# Designing a nanobody against a YdhG-like protein

The target is a YdhG-like domain-containing protein from the Terrabacteria group.

Target sequence: MLESTIIEEYILAQTKDIQPRLTSVYHTIKAVMPDAAEKISYQMPTFWQHRNLIHFAAFKNHIGLYPGGTATTVFADQLTGYKTGKGSIQLPNDAPLPLALITDIARWCLAHNTQA

Starting nanobody (each chain is numbered sequentially): EVQLVESGGGLVQPGGSLRLSCAASGFTFSDYAMSWVRQAPGKGLEWVATIMEDGDDKYYVDSVKGRFTISRDNAKKSLYLQMNSLRAEDTAVYYCARFDFDGAGGDVDKAFPHRGQGTLVTVSS

The predicted pose of the binder on its target:
């Protein structure tokens, strides 16, 4: 029997209809960084290794992905179809999840972990 | 250069209300999540609330949920905090802060490197 992680508990607390999408985002990032610690920072699910590497969170009409401003700059060309801020990406609930892009961003975040 | 100027602090009795304001300049305000952080006497910085770029999504530390409301006006480059039902433990210097997701690694200082000078809120009977 698997014990729930703190991120899995967060997902179970959301409405049932969004839980599969959140689980897909979670598993996609976890597959990239299985050794990263899981925690909640600023009320958001977070993967941490020496620093917070990437966050995600459920919103009414989208999932927010928060790899940071350096990552959104590096991936800008692949993000032109998404609403973005400095360090934030909105993944609309009414469109397919870009799991390959999420994987690439997560790999970048892990590879560029510069915690001294 | 990033500038954040807080105002609206003061002395209030428990149960009272204050509205804090923050004027932002030197960056594209609508591109950034914005936060309030506070520092009580003799304590470190505590995150209070965050509002996302378009104002739709808001987060609060548990101790202020239901009492505080964060809001923003992107046309006026302004951030606000409506504080109701104030308690003695809300006494602190309140800072307007730009949330830096790159720096959200461990310390509140690194998540909020751009802060104003703060505005003092004192809740005392």
């Amino acid at each position: 029997m698997l014990e729930s992680t703190i991120i899995e508990e967060y997902i179970l607390a959301q409405t049932k209809d969004i839980q599969p999408r959140l689980t897909s985002v979670y598993h996609t990032i976890k597959a990239v960084m299985p050794d990263a610690a899981e925690k909640i920072s600023y009320q958001m699910p977070t993967f941490w290794q020496h620093r917070n590497l990437i966050h995600f969170a459920a919103f009414k009409n989208h999932i927010g992905l928060y790899p940071g401003g350096t990552a959104t700059t590096v991936f800008a060309d692949q993000l032109t179809g998404y609403k973005t801020g400095k360090g934030s990406i909105q993944l609309p609930n009414d469109a397919p999840l870009p799991l390959a892009l999420i994987t690439d961003i997560a790999r970048w975040c892990l590879a560029h972990n510069t915690q001294a | 250069e990033v500038q954040l100027v807080e105002s609206g602090g003061g002395l209030v009795q428990p149960g009272g209300s204050l509205r804090l304001s923050c004027a932002a300049s030197g960056f594209t305000f609508s591109d950034y999540a914005m936060s309030w952080v506070r520092q009580a006497p003799g304590k470190g910085l505590e995150w209070v609330a965050t509002i996302m770029e378009d104002g739709d999504d808001k987060y609060y530390v548990d101790s202020v949920k239901g009492r505080f409301t964060i809001s923003r006006d992107n046309a006026k480059k302004s951030l606000y905090l409506q504080m109701n039902s104030l308690r003695a433990e809300d006494t602190a210097v309140y800072y307007c802060a730009r949330f830096d997701f790159d720096g959200a690694g461990g310390d509140v200082d690194k998540a909020f490197p751009h802060r104003g000078q703060g505005t003092l809120v004192t809740v005392s009977s």

All structures and binding changes here are computed predictions, not measurements.

## Candidate 1

Will the target be bound less tightly after D102E?

Result: No, about as tightly, by prediction. In CDR3, the longer glutamate keeps aspartate's hydrogen bonds to target Thr70 but loses those to Gly69 and Arg51. New contacts from binder Asp54 and Tyr59 may compensate. The starting nanobody remains the parent sequence.

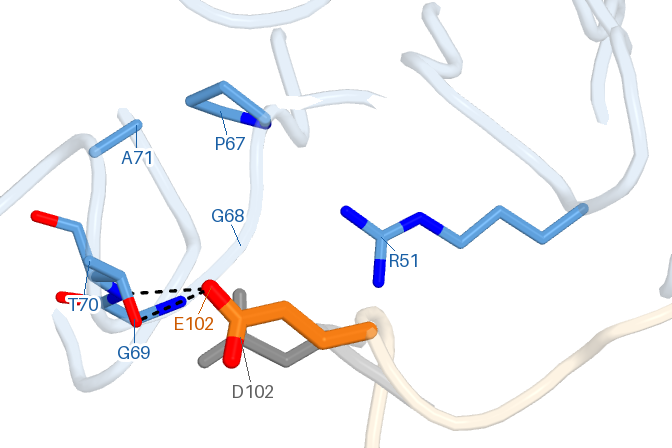
D102E near target Gly69 and Thr70, with the old side chain gray, the new one orange and target residues blue. The close-ups each come from a single predicted structure, whose polar contacts are dashed; only those that persist from model to model count as bonds in the text.

## Candidate 2

Is Y32S with D102E a gain or a loss for binding?

Result: Seemingly neither, in the model. In CDR1, serine gives up the tyrosine ring's contact with target Lys86, while Glu102 again bonds to target Thr70. The ring appears dispensable in this pairing. Neither change is kept.

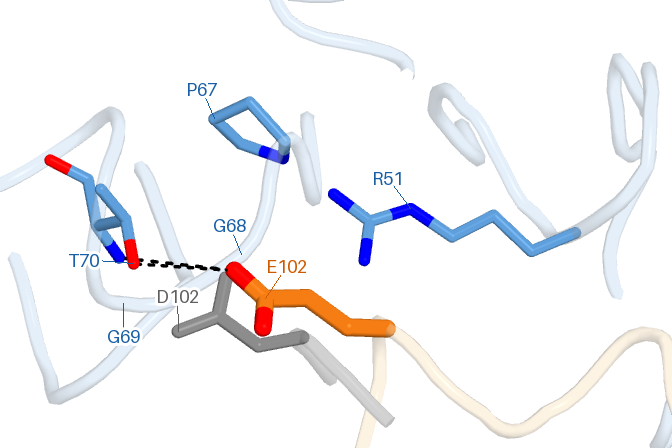
D102E beside target Gly68 and Thr70.

## Candidate 3

What is the expected effect of D54Y on binding?

Result: It is expected to enhance binding greatly. Asp54 in CDR2 only grazes target Lys83 and Gln90. Tyrosine lies against Lys83 and Thr84 and hydrogen-bonds to the Thr84 backbone, its ring probably suiting the lysine's hydrocarbon stem. Binder Glu53 and Asp56 also gain hydrogen bonds, to the target's Lys86 backbone and Gln90 respectively. This becomes the parent sequence.

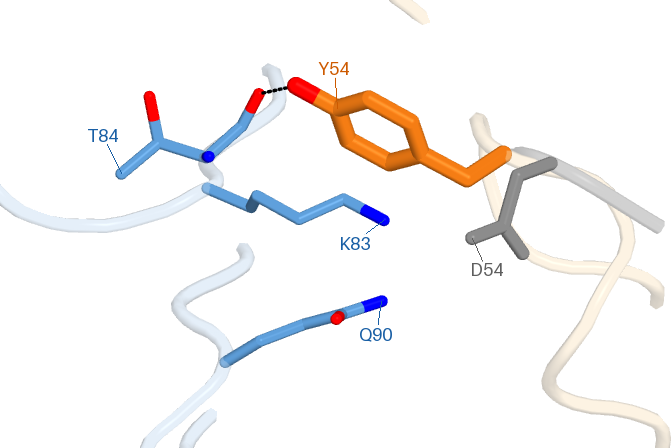
D54Y with target Lys83, Thr84 and Gln90.

## Candidate 4

Will F101T loosen the hold on the target?

Result: Yes, predicted binding is far weaker. Phe101 in CDR3 nestles among target Met44, His55, Tyr66 and Gly87, whereas threonine merely brushes the nearby loops. A small polar side chain probably leaves this largely nonpolar site unfilled. Phe101 stays.

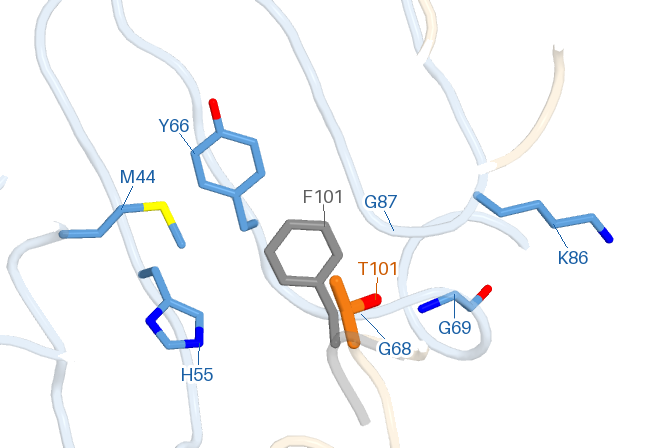
F101T among target Met44, His55, Tyr66 and Gly87.

## Candidate 5

Do F99W and G103A amount to a gain or a loss?

Result: A predicted loss. In CDR3, Trp99 keeps phenylalanine's contact with target Tyr42 and adds Met44, while position 103 makes no lasting contact either way. Binder Asp57 and Tyr59 lose some packing. The larger ring may displace its neighbours, or alanine may restrict the loop. Both changes are dropped.

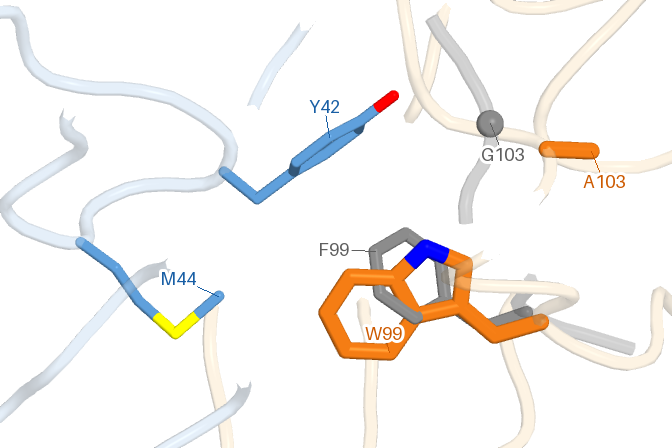
F99W and G103A, with target Tyr42 and Met44.

## Candidate 6

What should G105D do to binding?

Result: It is expected to have little effect. Where glycine skims the surface, this CDR3 aspartate rests against target Arg51 and bonds to the Asn52 backbone. Binder Asp102 loses its backbone bond to that arginine, perhaps cancelling the benefit. Gly105 stays.

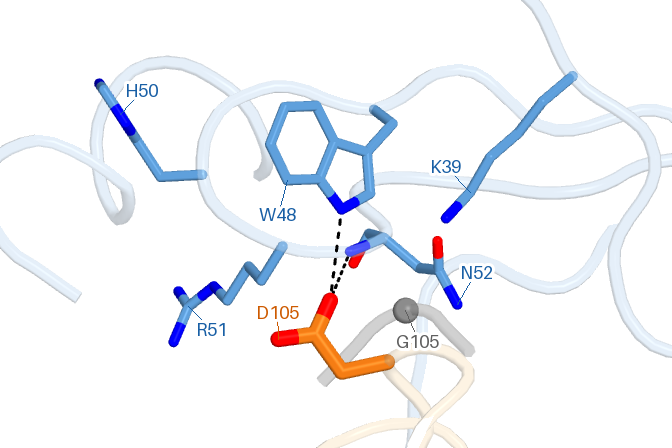
G105D beside target Arg51 and Asn52.

## Candidate 7

Will the target be bound less tightly after Y54N?

Result: Yes, less tightly in the model. Asparagine hardly reaches target Gln90 and loses tyrosine's hold on Lys83 and Thr84. Like the original aspartate, it seems too short and offers little surface for packing. Tyr54 stays.

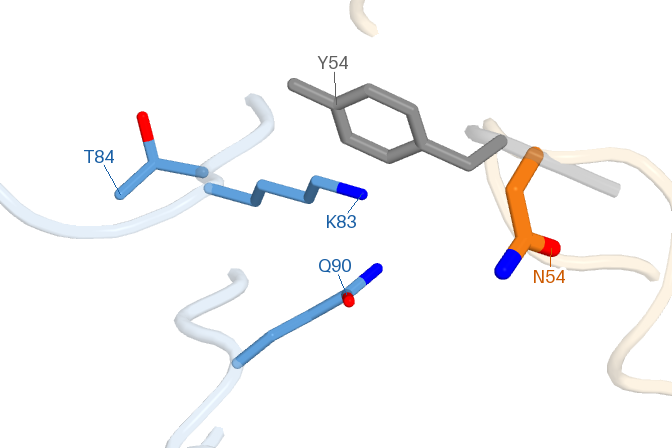
Y54N with target Lys83, Thr84 and Gln90.

## Candidate 8

Is the combination of Y54N and G106H a gain or a loss?

Result: A large predicted loss. The tyrosine contacts vanish again, while His106 in CDR3 meets target Trp48, where glycine only grazed Asn52. The pair fares worse than Y54N alone, suggesting that histidine adds a cost here, though its new contact does not explain why. Neither change is kept.

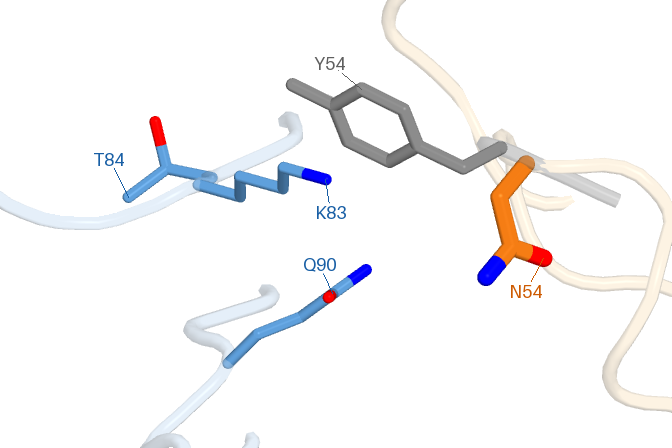
Y54N near target Lys83, Thr84 and Gln90.

## Candidate 9

What effect is expected from G103D?

Result: Essentially none on predicted binding. Neither glycine nor aspartate at this CDR3 position engages the target steadily, so the added charge probably has no partner. The parent sequence stands.

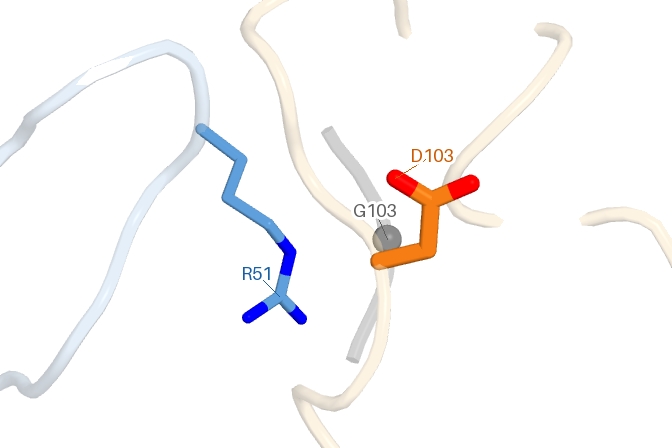
G103D shown with target Arg51.

## Candidate 10

Will binding be weaker after D57P and Y59G?

Result: Yes, much weaker by prediction, and the nanobody docks differently. In CDR2, Asp57 contacts target Phe59 and bonds to His62. Binder Tyr59 spans target Gln43, Met44, Ala57, Phe59 and Tyr66, bonding to the last. Proline and glycine leave only a faint touch on target Gln43 and may also disturb the binder's backbone. Their effects cannot be separated, and both are dropped.

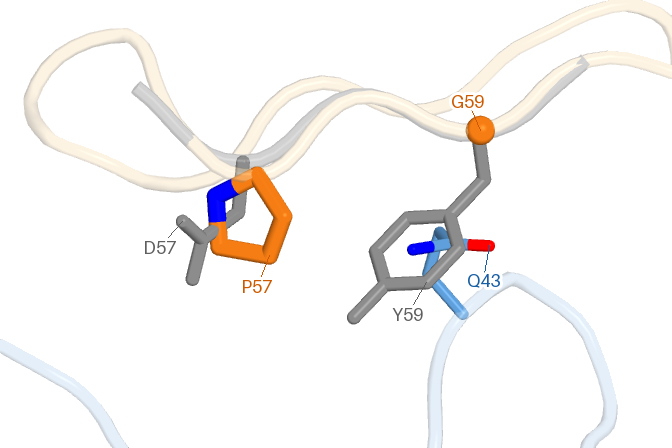
D57P and Y59G near target Gln43, with the old binder laid onto the new pose.

## Candidate 11

Would you call D31I with A104D a gain or a loss?

Result: Seemingly a gain, as computed. Ile31 in CDR1 keeps the backbone hydrogen bond to target Lys86 and adds packing against it. In CDR3, position 104 trades a faint contact with target Asn52 for faint ones with His50 and Arg51, whose positive charge may attract aspartate. Binder Asp100 also gains a backbone bond to target Gly69. Either change could be responsible, and both enter the parent sequence.

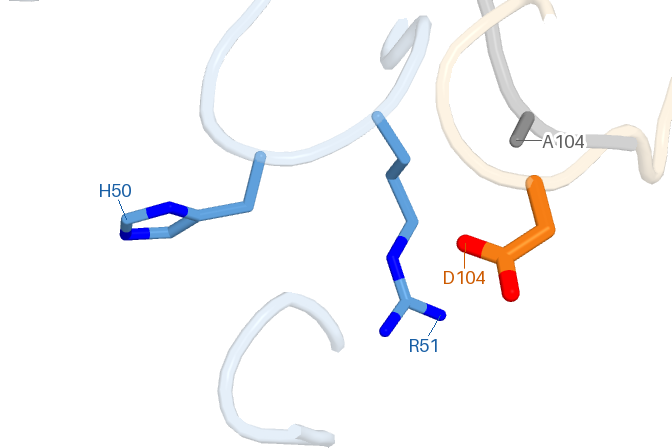
A104D near target His50 and Arg51.

## Candidate 12

How are I31D and Y59I expected to affect binding?

Result: They are expected to enhance it. Restoring Asp31 removes its packing against target Lys86 but preserves the backbone bond. Ile59 gives up tyrosine's contacts with target Ala57 and Tyr66, keeps Met44 and Phe59, and adds Tyr42. A branched hydrocarbon plausibly suits this nonpolar patch, though Y59I is not tested alone. This becomes the parent sequence.

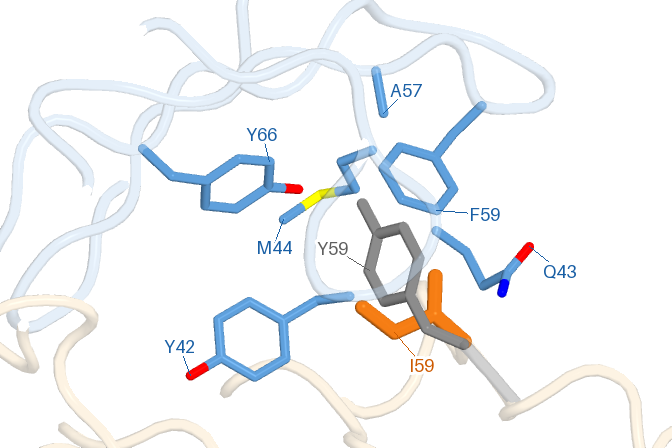
Y59I among target Tyr42, Met44, Phe59 and Tyr66.

## Candidate 13

Will the target be held less tightly after F112L?

Result: Yes, less tightly by prediction. Phe112 in CDR3 leans on target Tyr42, whereas leucine makes no lasting contact. Being hydrophobic is apparently not enough without the ring's reach and flat face. Phe112 stays.

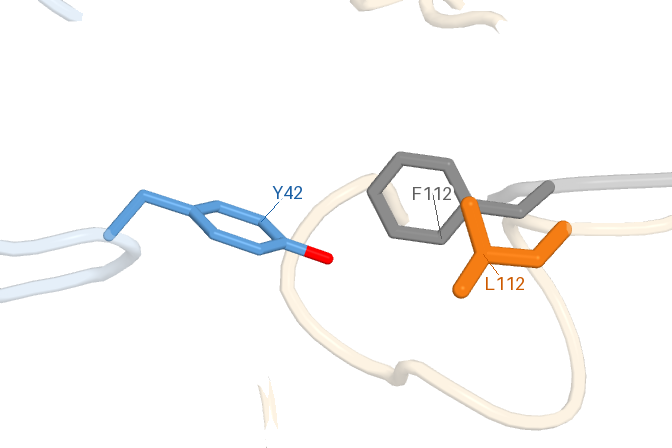
F112L beside target Tyr42.

## Candidate 14

Are I59L and F99I together a gain or a loss?

Result: A large loss in modelled binding. Leu59 keeps target Met44 and Phe59 but loses Tyr42, which Ile99 still touches, as phenylalanine did. Binder Asp100 lets go of target Gly69 and Lys86. Both changes preserve nonpolar character, so shape probably matters at one or both positions. Neither is kept.

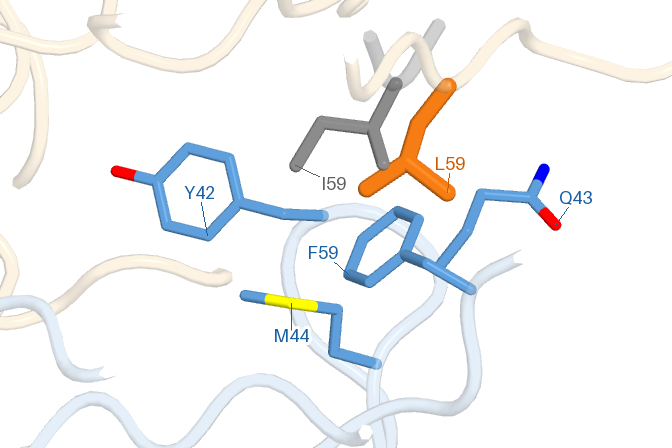
I59L with target Tyr42, Met44 and Phe59.

## Candidate 15

What is the expected effect of G105R?

Result: It is expected to diminish binding greatly. Arginine replaces glycine's glancing contacts with packing against target Arg51, and binder Asp100 loses target Gly69 and Lys86. Since aspartate was tolerated here in an earlier parent sequence, like-charge repulsion or excess bulk may be shifting CDR3. Gly105 stays.

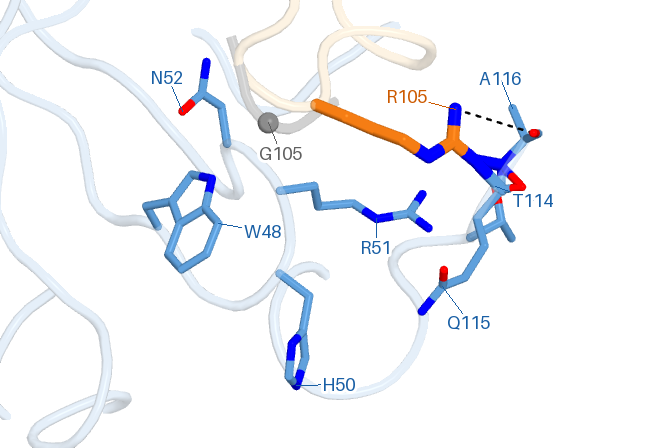
G105R near target Trp48, His50, Arg51 and Asn52.

## Candidate 16

Will the target be bound less tightly after M52V and D100T?

Result: Yes, far less tightly, the model predicts. In CDR2, the shorter valine scarcely reaches target Tyr66, where methionine rested. In CDR3, Thr100 loses aspartate's contacts with target Gly69 and Lys86, and binder Asp102 loses its bonds to target Thr70. Either change may contribute, and neither is kept.

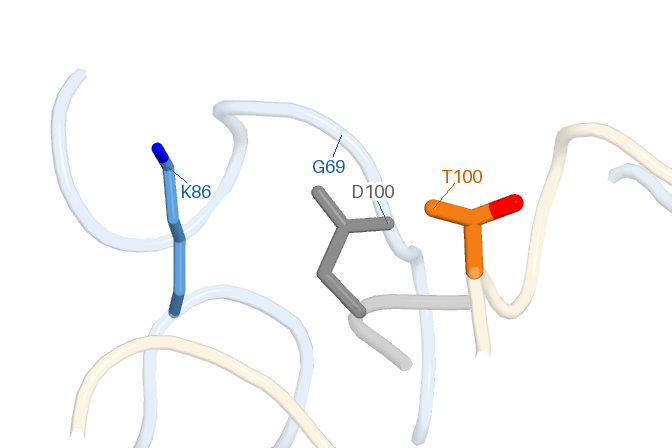
D100T beside target Gly69 and Lys86.

## What does this target want from a binder?

The best design is candidate 12, which carries D54Y, Y59I and A104D and is predicted to bind far better than the start.

Final sequence: EVQLVESGGGLVQPGGSLRLSCAASGFTFSDYAMSWVRQAPGKGLEWVATIMEYGDDKIYVDSVKGRFTISRDNAKKSLYLQMNSLRAEDTAVYYCARFDFDGDGGDVDKAFPHRGQGTLVTVSS

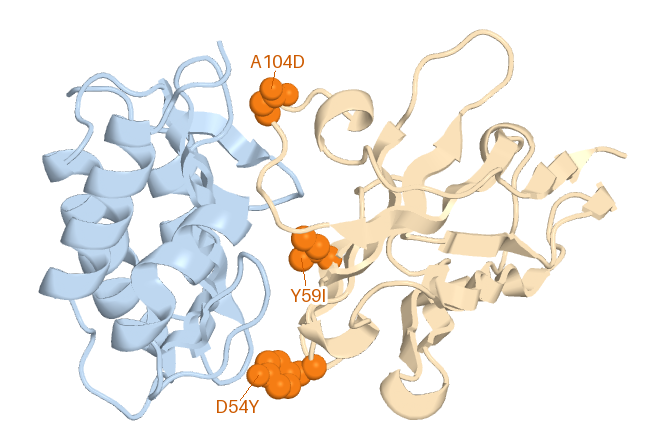
The final complex, with the target pale blue, the binder pale orange and side chains that differ from the start as orange spheres.

The predictions most clearly favor aromatic rings at three binder positions: Tyr54 against target Lys83 and Thr84, Phe101 against target Met44 and Tyr66, and Phe112 against target Tyr42. On the weaker evidence of paired changes, they favor nonpolar Met52, Ile59 and Phe99 over the target patch formed by Tyr42, Met44, Phe59 and Tyr66.

Around this core, the favored design hydrogen-bonds through Glu53, Asp56, Asp57 and Asp102, and through the backbones of residues 31 and 100. Glutamate is tolerated at 102, as is aspartate at 103 or 105, and Asp104 may help near target Arg51.

The predictions argue against small polar residues at binder positions 54 and 101, leucine at 112, arginine at 105, and proline at 57 combined with glycine at 59. An added contact is not enough in itself, since it can come at the expense of others nearby.